# Designing a minibinder against a HicB family antitoxin

The target is a bacterial HicB family antitoxin.

Target sequence: MEYKGYVGKVEFDDEAGIFHGEVLDTRDVITFQGSSVAELKTAFQESIDDYLAFCKQRGEEPNKPFSGQFVARIPPELHRQVNLAASISGKSLNAWVVEQLQAAVAHIKSMKAAKTTRKGKQKSQRAEKHA

Starting binder: HNYSMEERKAVAREFIRIARHQFWPALQELGPEGREIDREFLRAMRLLARIEDAEELIREGERILAELREKVEAALAELRQ

Predicted complex (target, then binder):
């Protein structure tokens, strides 16, 4: 279910005998409950409205799901270079940027896995040395 | 010791589950007042999930649950007068 850009997921809570709902992809925990589809829809919308009111009352920006959109401010010369690279590759600017971001994220995940392996090996060698 | 964001959310969900198991019938019996009590509880659980320190998060979650119990019991006592 969806409301004001938020997406909710519902699961049955066997122990409590009710449906438990949670808003996806937010840092803040936003939950709702109900025993029917109509009740769940109402509870979902009310929980989002309450969350937004809560954030406004506290002077805080509401946490929103990742839309896949953001604004990046880059140096003008870099902007030109990126636009040229995309054109040479036969791709839209967006498509080219997405590919570079995917590659960068994949590389970071590979480095994180290698760092964890080295950290584990380093601890193992350290323990042997003390033993 | 720090919990990750997903671990903090999981702990908050568990406190909410405990509250549903223990107090959901009472909250329903209390009608509009019960809905207000529950709204305050859920707002506190949102703030709970922002606490990174694992021991502090558990301690605060237990405090919030105890406060919910006290409010539900007080409201039921007034309803029965």
């Amino acid at each position: 279910m969806e409301y004001k850009g938020y997406v909710g997921k519902v699961e049955f809570d066997d122990e409590a005998g009710i449906f438990h709902g949670e808003v996806l992809d937010t840092r803040d925990v936003i939950t709702f409950q109900g025993s029917s589809v109509a009740e769940l829809k109402t509870a979902f919308q009310e929980s989002i409205d309450d969350y937004l009111a809560f954030c406004k009352q506290r002077g805080e920006e509401p946490n929103k799901p990742f839309s896949g959109q953001f604004v990046a401010r880059i140096p003008p010369e870099l902007h030109r270079q990126v636009n040229l690279a995309a054109s040479i590759s036969g791709k839209s600017l967006n498509a080219w940027v997405v590919e570079q971001l995917q590659a960068a994220v994949a590389h970071i995940k590979s480095m994180k896995a290698a760092k964890t392996t080295r950290k584990g090996k380093q601890k193992s060698q350290r323990a042997e040395k003390h033993a | 010791h720090n919990y990750s964001m997903e671990e903090r959310k999981a702990v908050a969900r568990e406190f909410i589950r405990i509250a549903r198991h223990q107090f959901w019938p009472a909250l329903q019996e209390l009608g509009p007042e019960g809905r207000e009590i529950d709204r305050e509880f859920l707002r506190a659980m949102r703030l709970l999930a922002r606490i990174e320190d694992a021991e502090e998060l558990i301690r605060e979650g237990e405090r919030i649950l105890a406060e919910l119990r006290e409010k539900v019991e007080a409201a039921l006592a007034e309803l029965r007068q």

Every structure and every verdict on binding here comes from computation, not from experiment.

## R43W/R46W

Q: What do two tryptophans do in the binder's helix 2?

A: R43W/R46W is disfavored by the calculation. Both arginines form salt bridges with target D50. The tryptophans lie against target F54, and W46 hydrogen-bonds to the target's V29 backbone, but this apparently cannot repay the lost charge pairing.

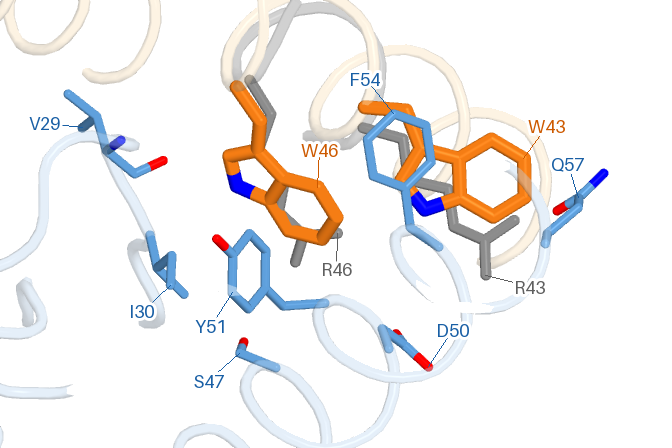
R43W/R46W near target V29, D50, Y51 and F54, with old side chains gray, new ones orange and target residues blue. Each close-up shows one of several predicted models, with close polar atoms joined by dashes; the description keeps to bonds found in a majority of the models.

## R17F/R39H

Q: How does replacing one arginine on each of helices 1 and 2 fare?

A: R17F/R39H is expected to be a weaker binder than the start. Salt bridges to target E15 and D50 disappear. F17 rests on target H20, while H39 finds no lasting partner. Either loss could be responsible.

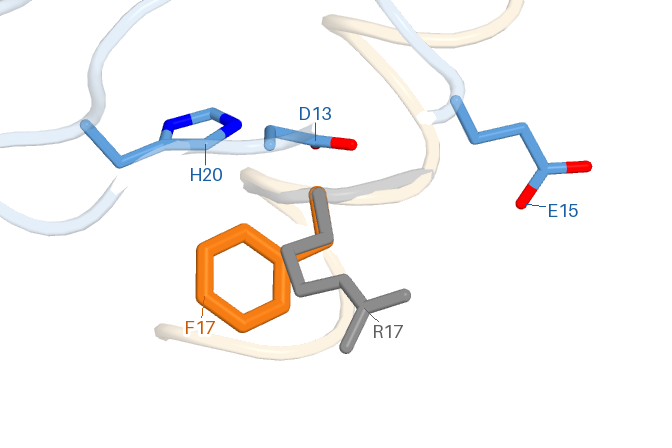
R17F near target D13, E15 and H20.

## K9E/L42V

Q: What follows from reversing a charge in helix 1 and shrinking a leucine in helix 2?

A: The calculation strongly disfavors K9E/L42V. Binder K9 hydrogen-bonds to the target's T26 backbone, which glutamate cannot do with a carbonyl. E9 lies against target R27 instead, the binder shifts, and salt bridges to target D50 and D28 are lost. Residue 42 stays marginal.

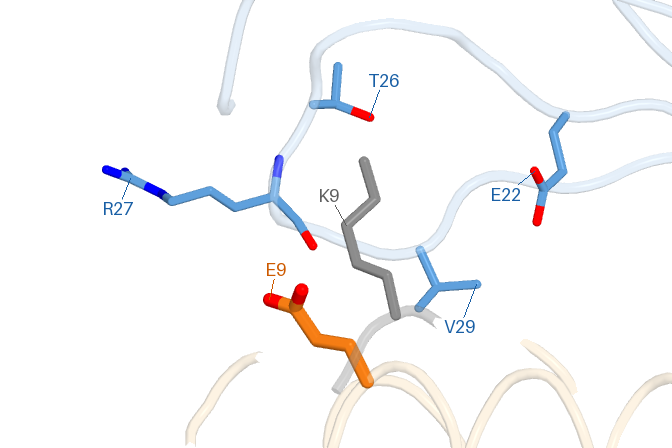
K9E near target E22, T26, R27 and V29.

## R46S/R50Y

Q: Can serine and tyrosine stand in for two helix 2 arginines?

A: R46S/R50Y is expected to bind much more weakly. The mutant has no reliably predicted placement, plausibly because it gives up salt bridges to target D50, D28 and E60 together.

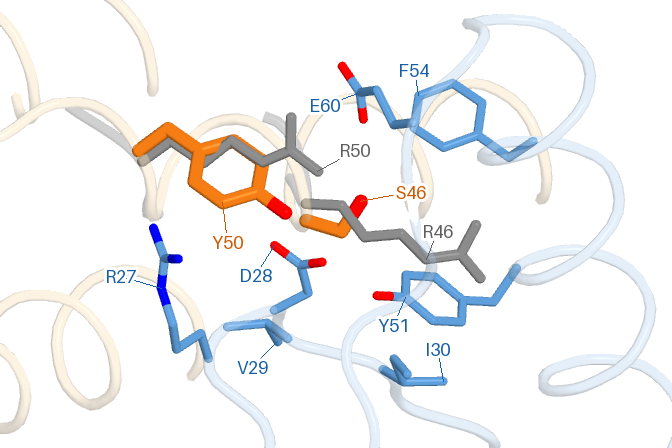
R46S/R50Y laid onto the earlier design's pose, near target D28, Y51, F54 and E60.

## A49P

Q: What does a proline do in helix 2?

A: A49P leaves the prediction about level, so the start remains the running best. Alanine only grazes target V29, and proline grazes V29 and R27. Proline usually strains a helix, but no clear penalty appears here.

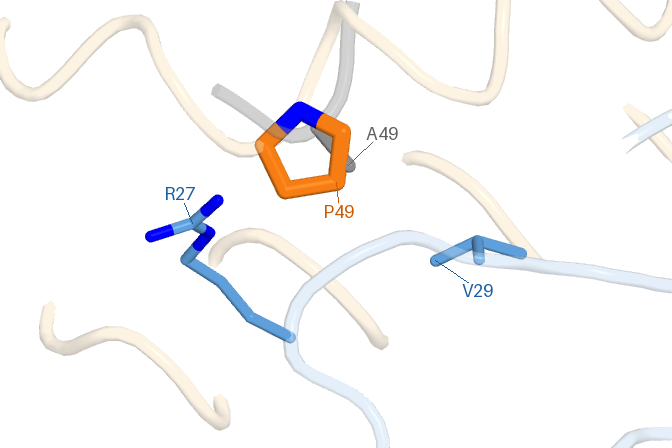
A49P near target R27 and V29.

## R46Y

Q: What happens with tyrosine alone at position 46?

A: R46Y is favored by the calculation and becomes the running best. It trades the salt bridge to target D50 for packing against target V29, I30, Y51 and F54. This largely hydrophobic patch seems to suit a ring better than a charge. Binder H21 also gains a hydrogen bond to target D13.

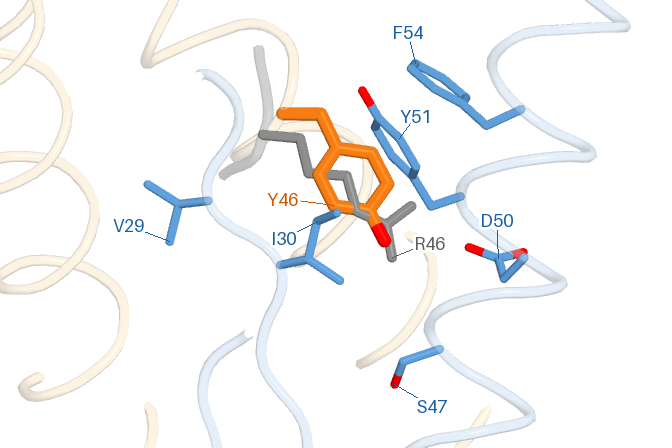
R46Y near target V29, I30, D50, Y51 and F54.

## A12E/R50K

Q: How does a glutamate in helix 1 fare alongside a lysine in helix 2?

A: A12E/R50K is expected to bind about as well as the running best and is not kept. E12 packs against target V29, which binder Y46 releases. K50 retains the bridge to target E60 and loses the one to D28, but it also avoids the target's positive R27 and R58, perhaps an even trade.

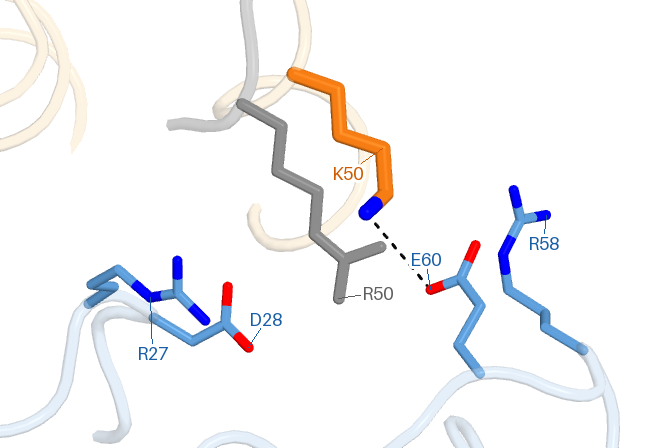
R50K near target R27, D28, R58 and E60.

## R50W

Q: What about tryptophan at position 50?

A: R50W is strongly disfavored by the calculation. The ring lies against target R27 and hydrogen-bonds to D28, but the salt bridges to D28 and E60 are gone. Given the tolerated lysine, positive charge seems to be what matters here.

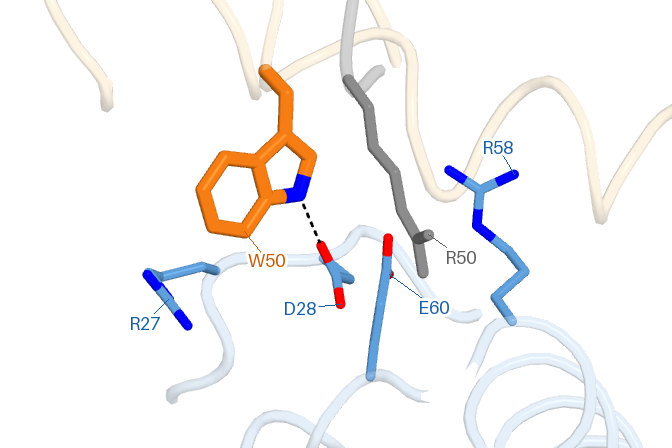
R50W near target R27, D28, R58 and E60.

## R13I

Q: Can isoleucine replace this helix 1 arginine?

A: R13I is expected to be a far weaker binder. R13 forms a salt bridge with target E22, whereas the short, nonpolar isoleucine holds nothing steadily. The binder shifts, and its M5 and K9 lose contacts with the target's T26–R27 loop, suggesting that R13 anchors this end.

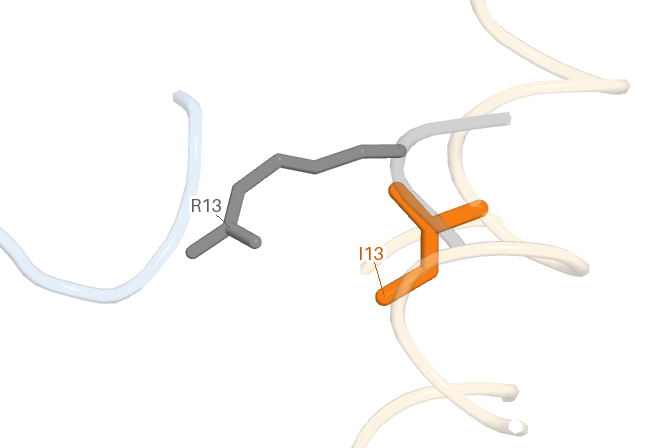
R13I, with the old binder laid onto the new pose and no target residue close enough to draw.

## L42V/R50M

Q: What do valine and methionine do in helix 2?

A: The calculation heavily disfavors L42V/R50M, and it finds no dependable binding arrangement. Methionine has reach but no charge for target D28 and E60. That fits the other uncharged replacements at 50, though L42V may contribute.

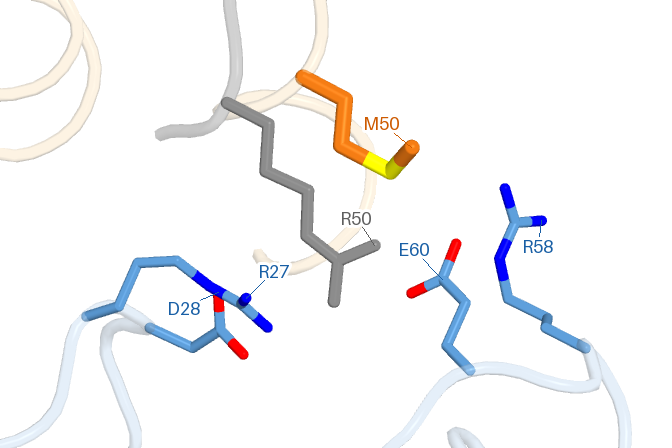
R50M near target R27, D28, R58 and E60.

## R43V/Y46M

Q: How do aliphatic side chains fare at helix 2 positions 43 and 46?

A: Weaker binding is expected for R43V/Y46M. V43 still touches target D50 and F54 but cannot form a salt bridge. M46 packs against target V29, I30 and Y51 and makes a backbone hydrogen bond with V29, yet misses F54. The two costs cannot be separated.

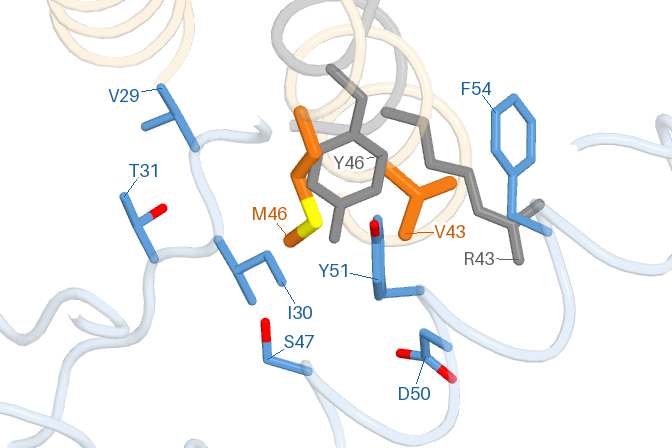
R43V/Y46M near target V29, I30, D50, Y51 and F54.

## K9R/L42Y

Q: What comes of larger side chains at 9 in helix 1 and 42 in helix 2?

A: K9R/L42Y is disfavored by the calculation. R9 adds a salt bridge to target E22 and hydrogen bonds to the V23 and D28 backbone, while Y42 hydrogen-bonds to target Q33. Binder Y46 leaves target V29, but the contacts offer no clear explanation for the decline.

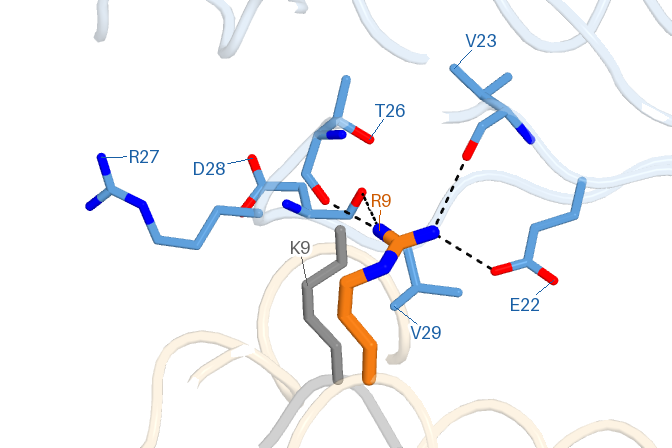
K9R near target E22, V23, T26 and D28.

## I16V/H21R

Q: What do valine and arginine do in helix 1?

A: I16V/H21R is expected to be a stronger binder and becomes the running best. R21 turns histidine's hydrogen bonds with target D13 and E15 into salt bridges, a natural match for this acidic patch. V16 settles against target H20 and T31, which isoleucine only brushes. Binder Y46 also gains a hydrogen bond to target D50. Neither mutation can claim sole credit.

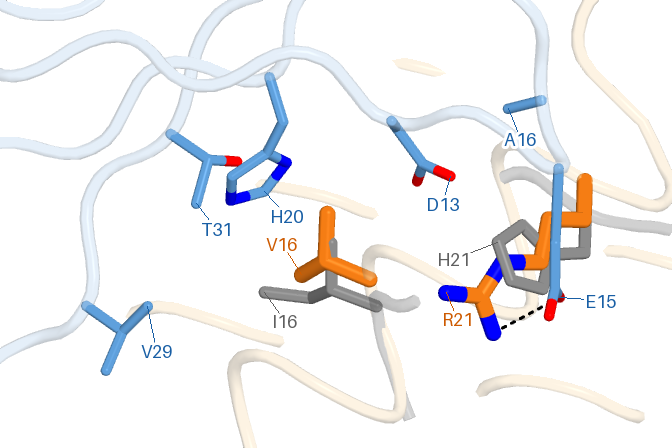
I16V/H21R near target D13, E15, H20 and T31.

## D38Y/R39H

Q: How do tyrosine and histidine fare side by side in helix 2?

A: D38Y/R39H is expected to bind far more weakly. Y38 hydrogen-bonds to target Q33, while binder R20 loses its own bond there. H39 again forfeits the salt bridge to target D50, a likely cost in both mutants that carry it.

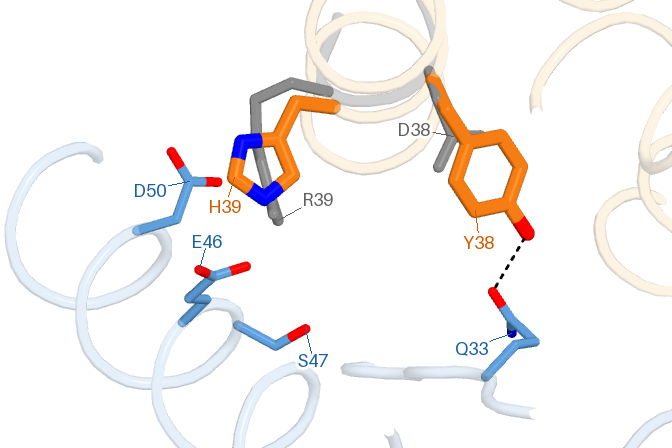
D38Y/R39H near target Q33, E46 and D50.

## M5L/Y46R

Q: What if arginine returns to 46, with leucine early in helix 1?

A: The calculation disfavors M5L/Y46R. L5 lies against target R27 just as methionine does. R46 regains its bridge to target D50 but loses I30, consistent with the earlier preference for tyrosine.

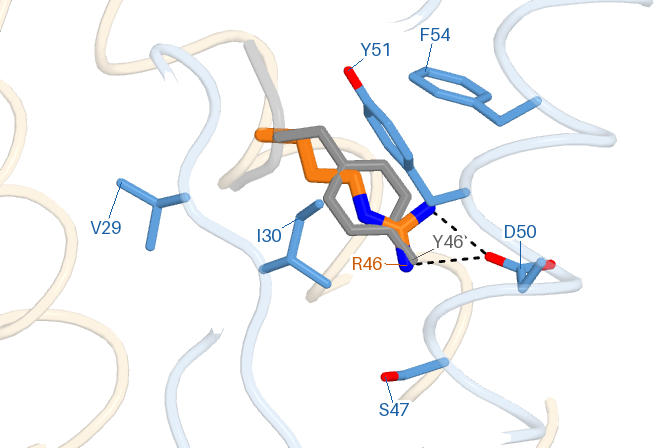
Y46R near target I30, D50, Y51 and F54.

## D38L/L42Q

Q: What do leucine and glutamine do at the edge of helix 2's contact face?

A: D38L/L42Q is favored by the calculation and is carried forward as the running best. Q42 hydrogen-bonds to the backbone of target T31, a strand residue that leucine merely skims. L38 stays marginal near target Q33, though losing a negative charge may help against this acidic surface. Binder R20 also moves from target Q33 to a salt bridge with D13, so the gain has several possible sources.

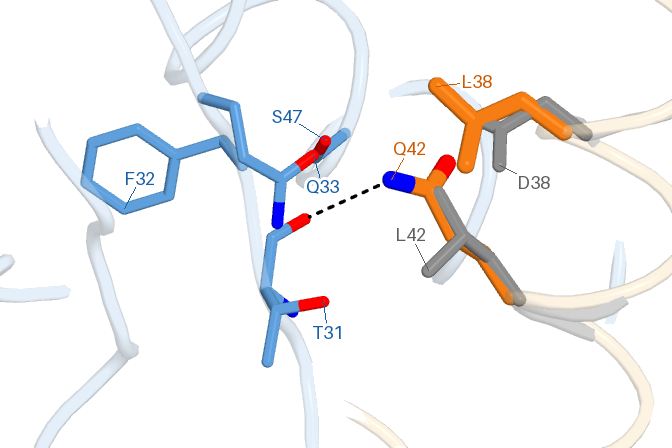
D38L/L42Q near target T31, F32 and Q33.

## M5E/M45F

Q: What happens when methionines in helices 1 and 2 are replaced?

A: M5E/M45F is expected to be a much weaker binder. Despite its complementary charge, E5 scarcely reaches target R27, against which methionine packs. F45 remains peripheral near target V29. Binder R20 swings from target D13 toward T31 and Q33, and the contacts only partly explain so large a drop.

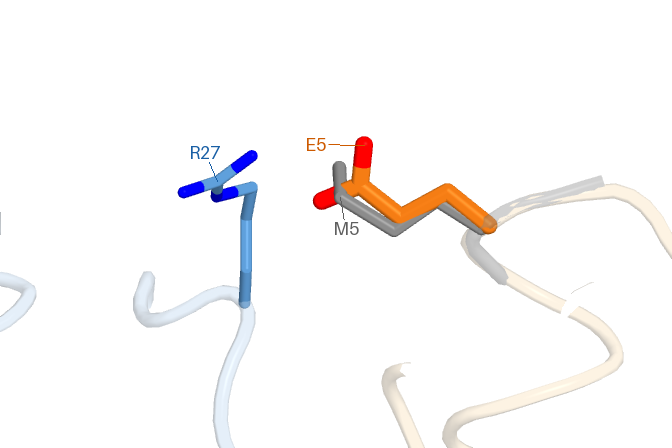
M5E near target R27.

## R21N/Y46W

Q: How does asparagine in helix 1 fare with a larger ring in helix 2?

A: R21N/Y46W is disfavored by the calculation. N21 offers a hydrogen bond to target E15 in place of salt bridges to D13 and E15. W46 covers much the same patch as tyrosine but hydrogen-bonds to the target's V29 backbone instead of D50. The lost charge is a plausible cause, though tryptophan is never tested alone.

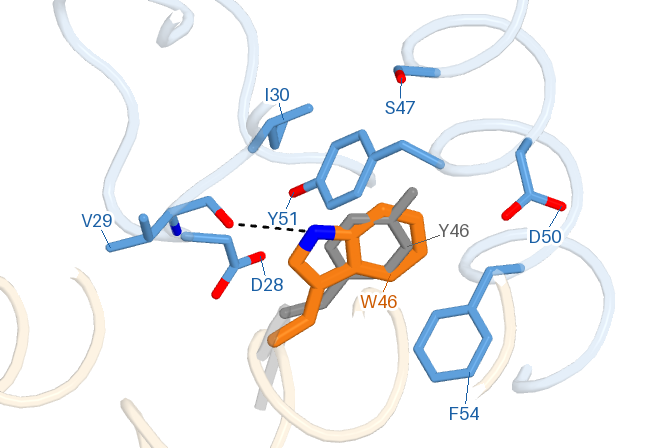
Y46W near target V29, I30, D50, Y51 and F54.

## Q28K

Q: What does a lysine do late in helix 1?

A: Q28K makes essentially no difference to the calculation and is not kept. Glutamine has no regular partner, and lysine forms a salt bridge with target E39. Such a peripheral pair may gain little over contact with water.

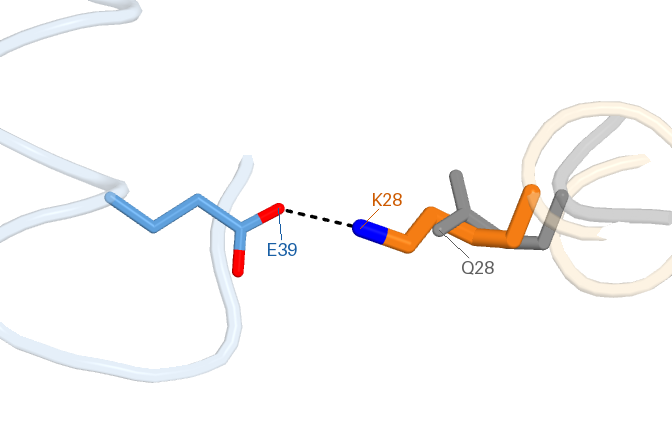
Q28K near target E39.

## The final design

The overall best carries I16V/H21R/D38L/L42Q/R46Y. It has a confidently predicted interface and is expected to be a far stronger binder than the start.

Final sequence: HNYSMEERKAVAREFVRIARRQFWPALQELGPEGREILREFQRAMYLLARIEDAEELIREGERILAELREKVEAALAELRQ

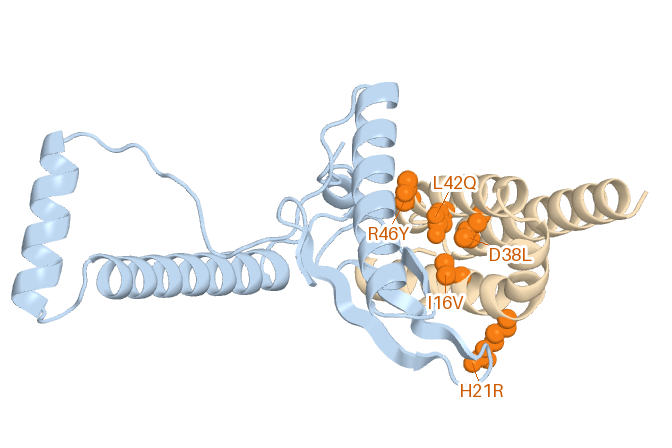
The final complex, with the target pale blue, the binder pale orange and side chains that differ from the start as orange spheres.

## What this target wants

The predictions favor positive side chains facing the target's acidic residues: binder R13 at E22, R20 at D13, R21 at D13 and E15, R39 and R43 near D50, and arginine or lysine at 50 near E60. The single mutants make the clearest case for 13 and 50.

At binder position 46 they favor tyrosine, which packs against target I30, Y51 and F54 and hydrogen-bonds to D50. Valine at 16 and glutamine at 42 both meet target T31, although each arrives with a partner mutation. Binder M5 and K9 hold the target's T26–R27 loop, while the untested W24 and L47 pack against I18 and F54 respectively.

The predictions argue against uncharged residues at 13 and 50 and, on evidence from paired mutations, against removing the charge at 21, 39 or 43 or placing glutamate at 5 or 9. Extra hydrogen bonds or a peripheral salt bridge do not by themselves ensure stronger predicted binding.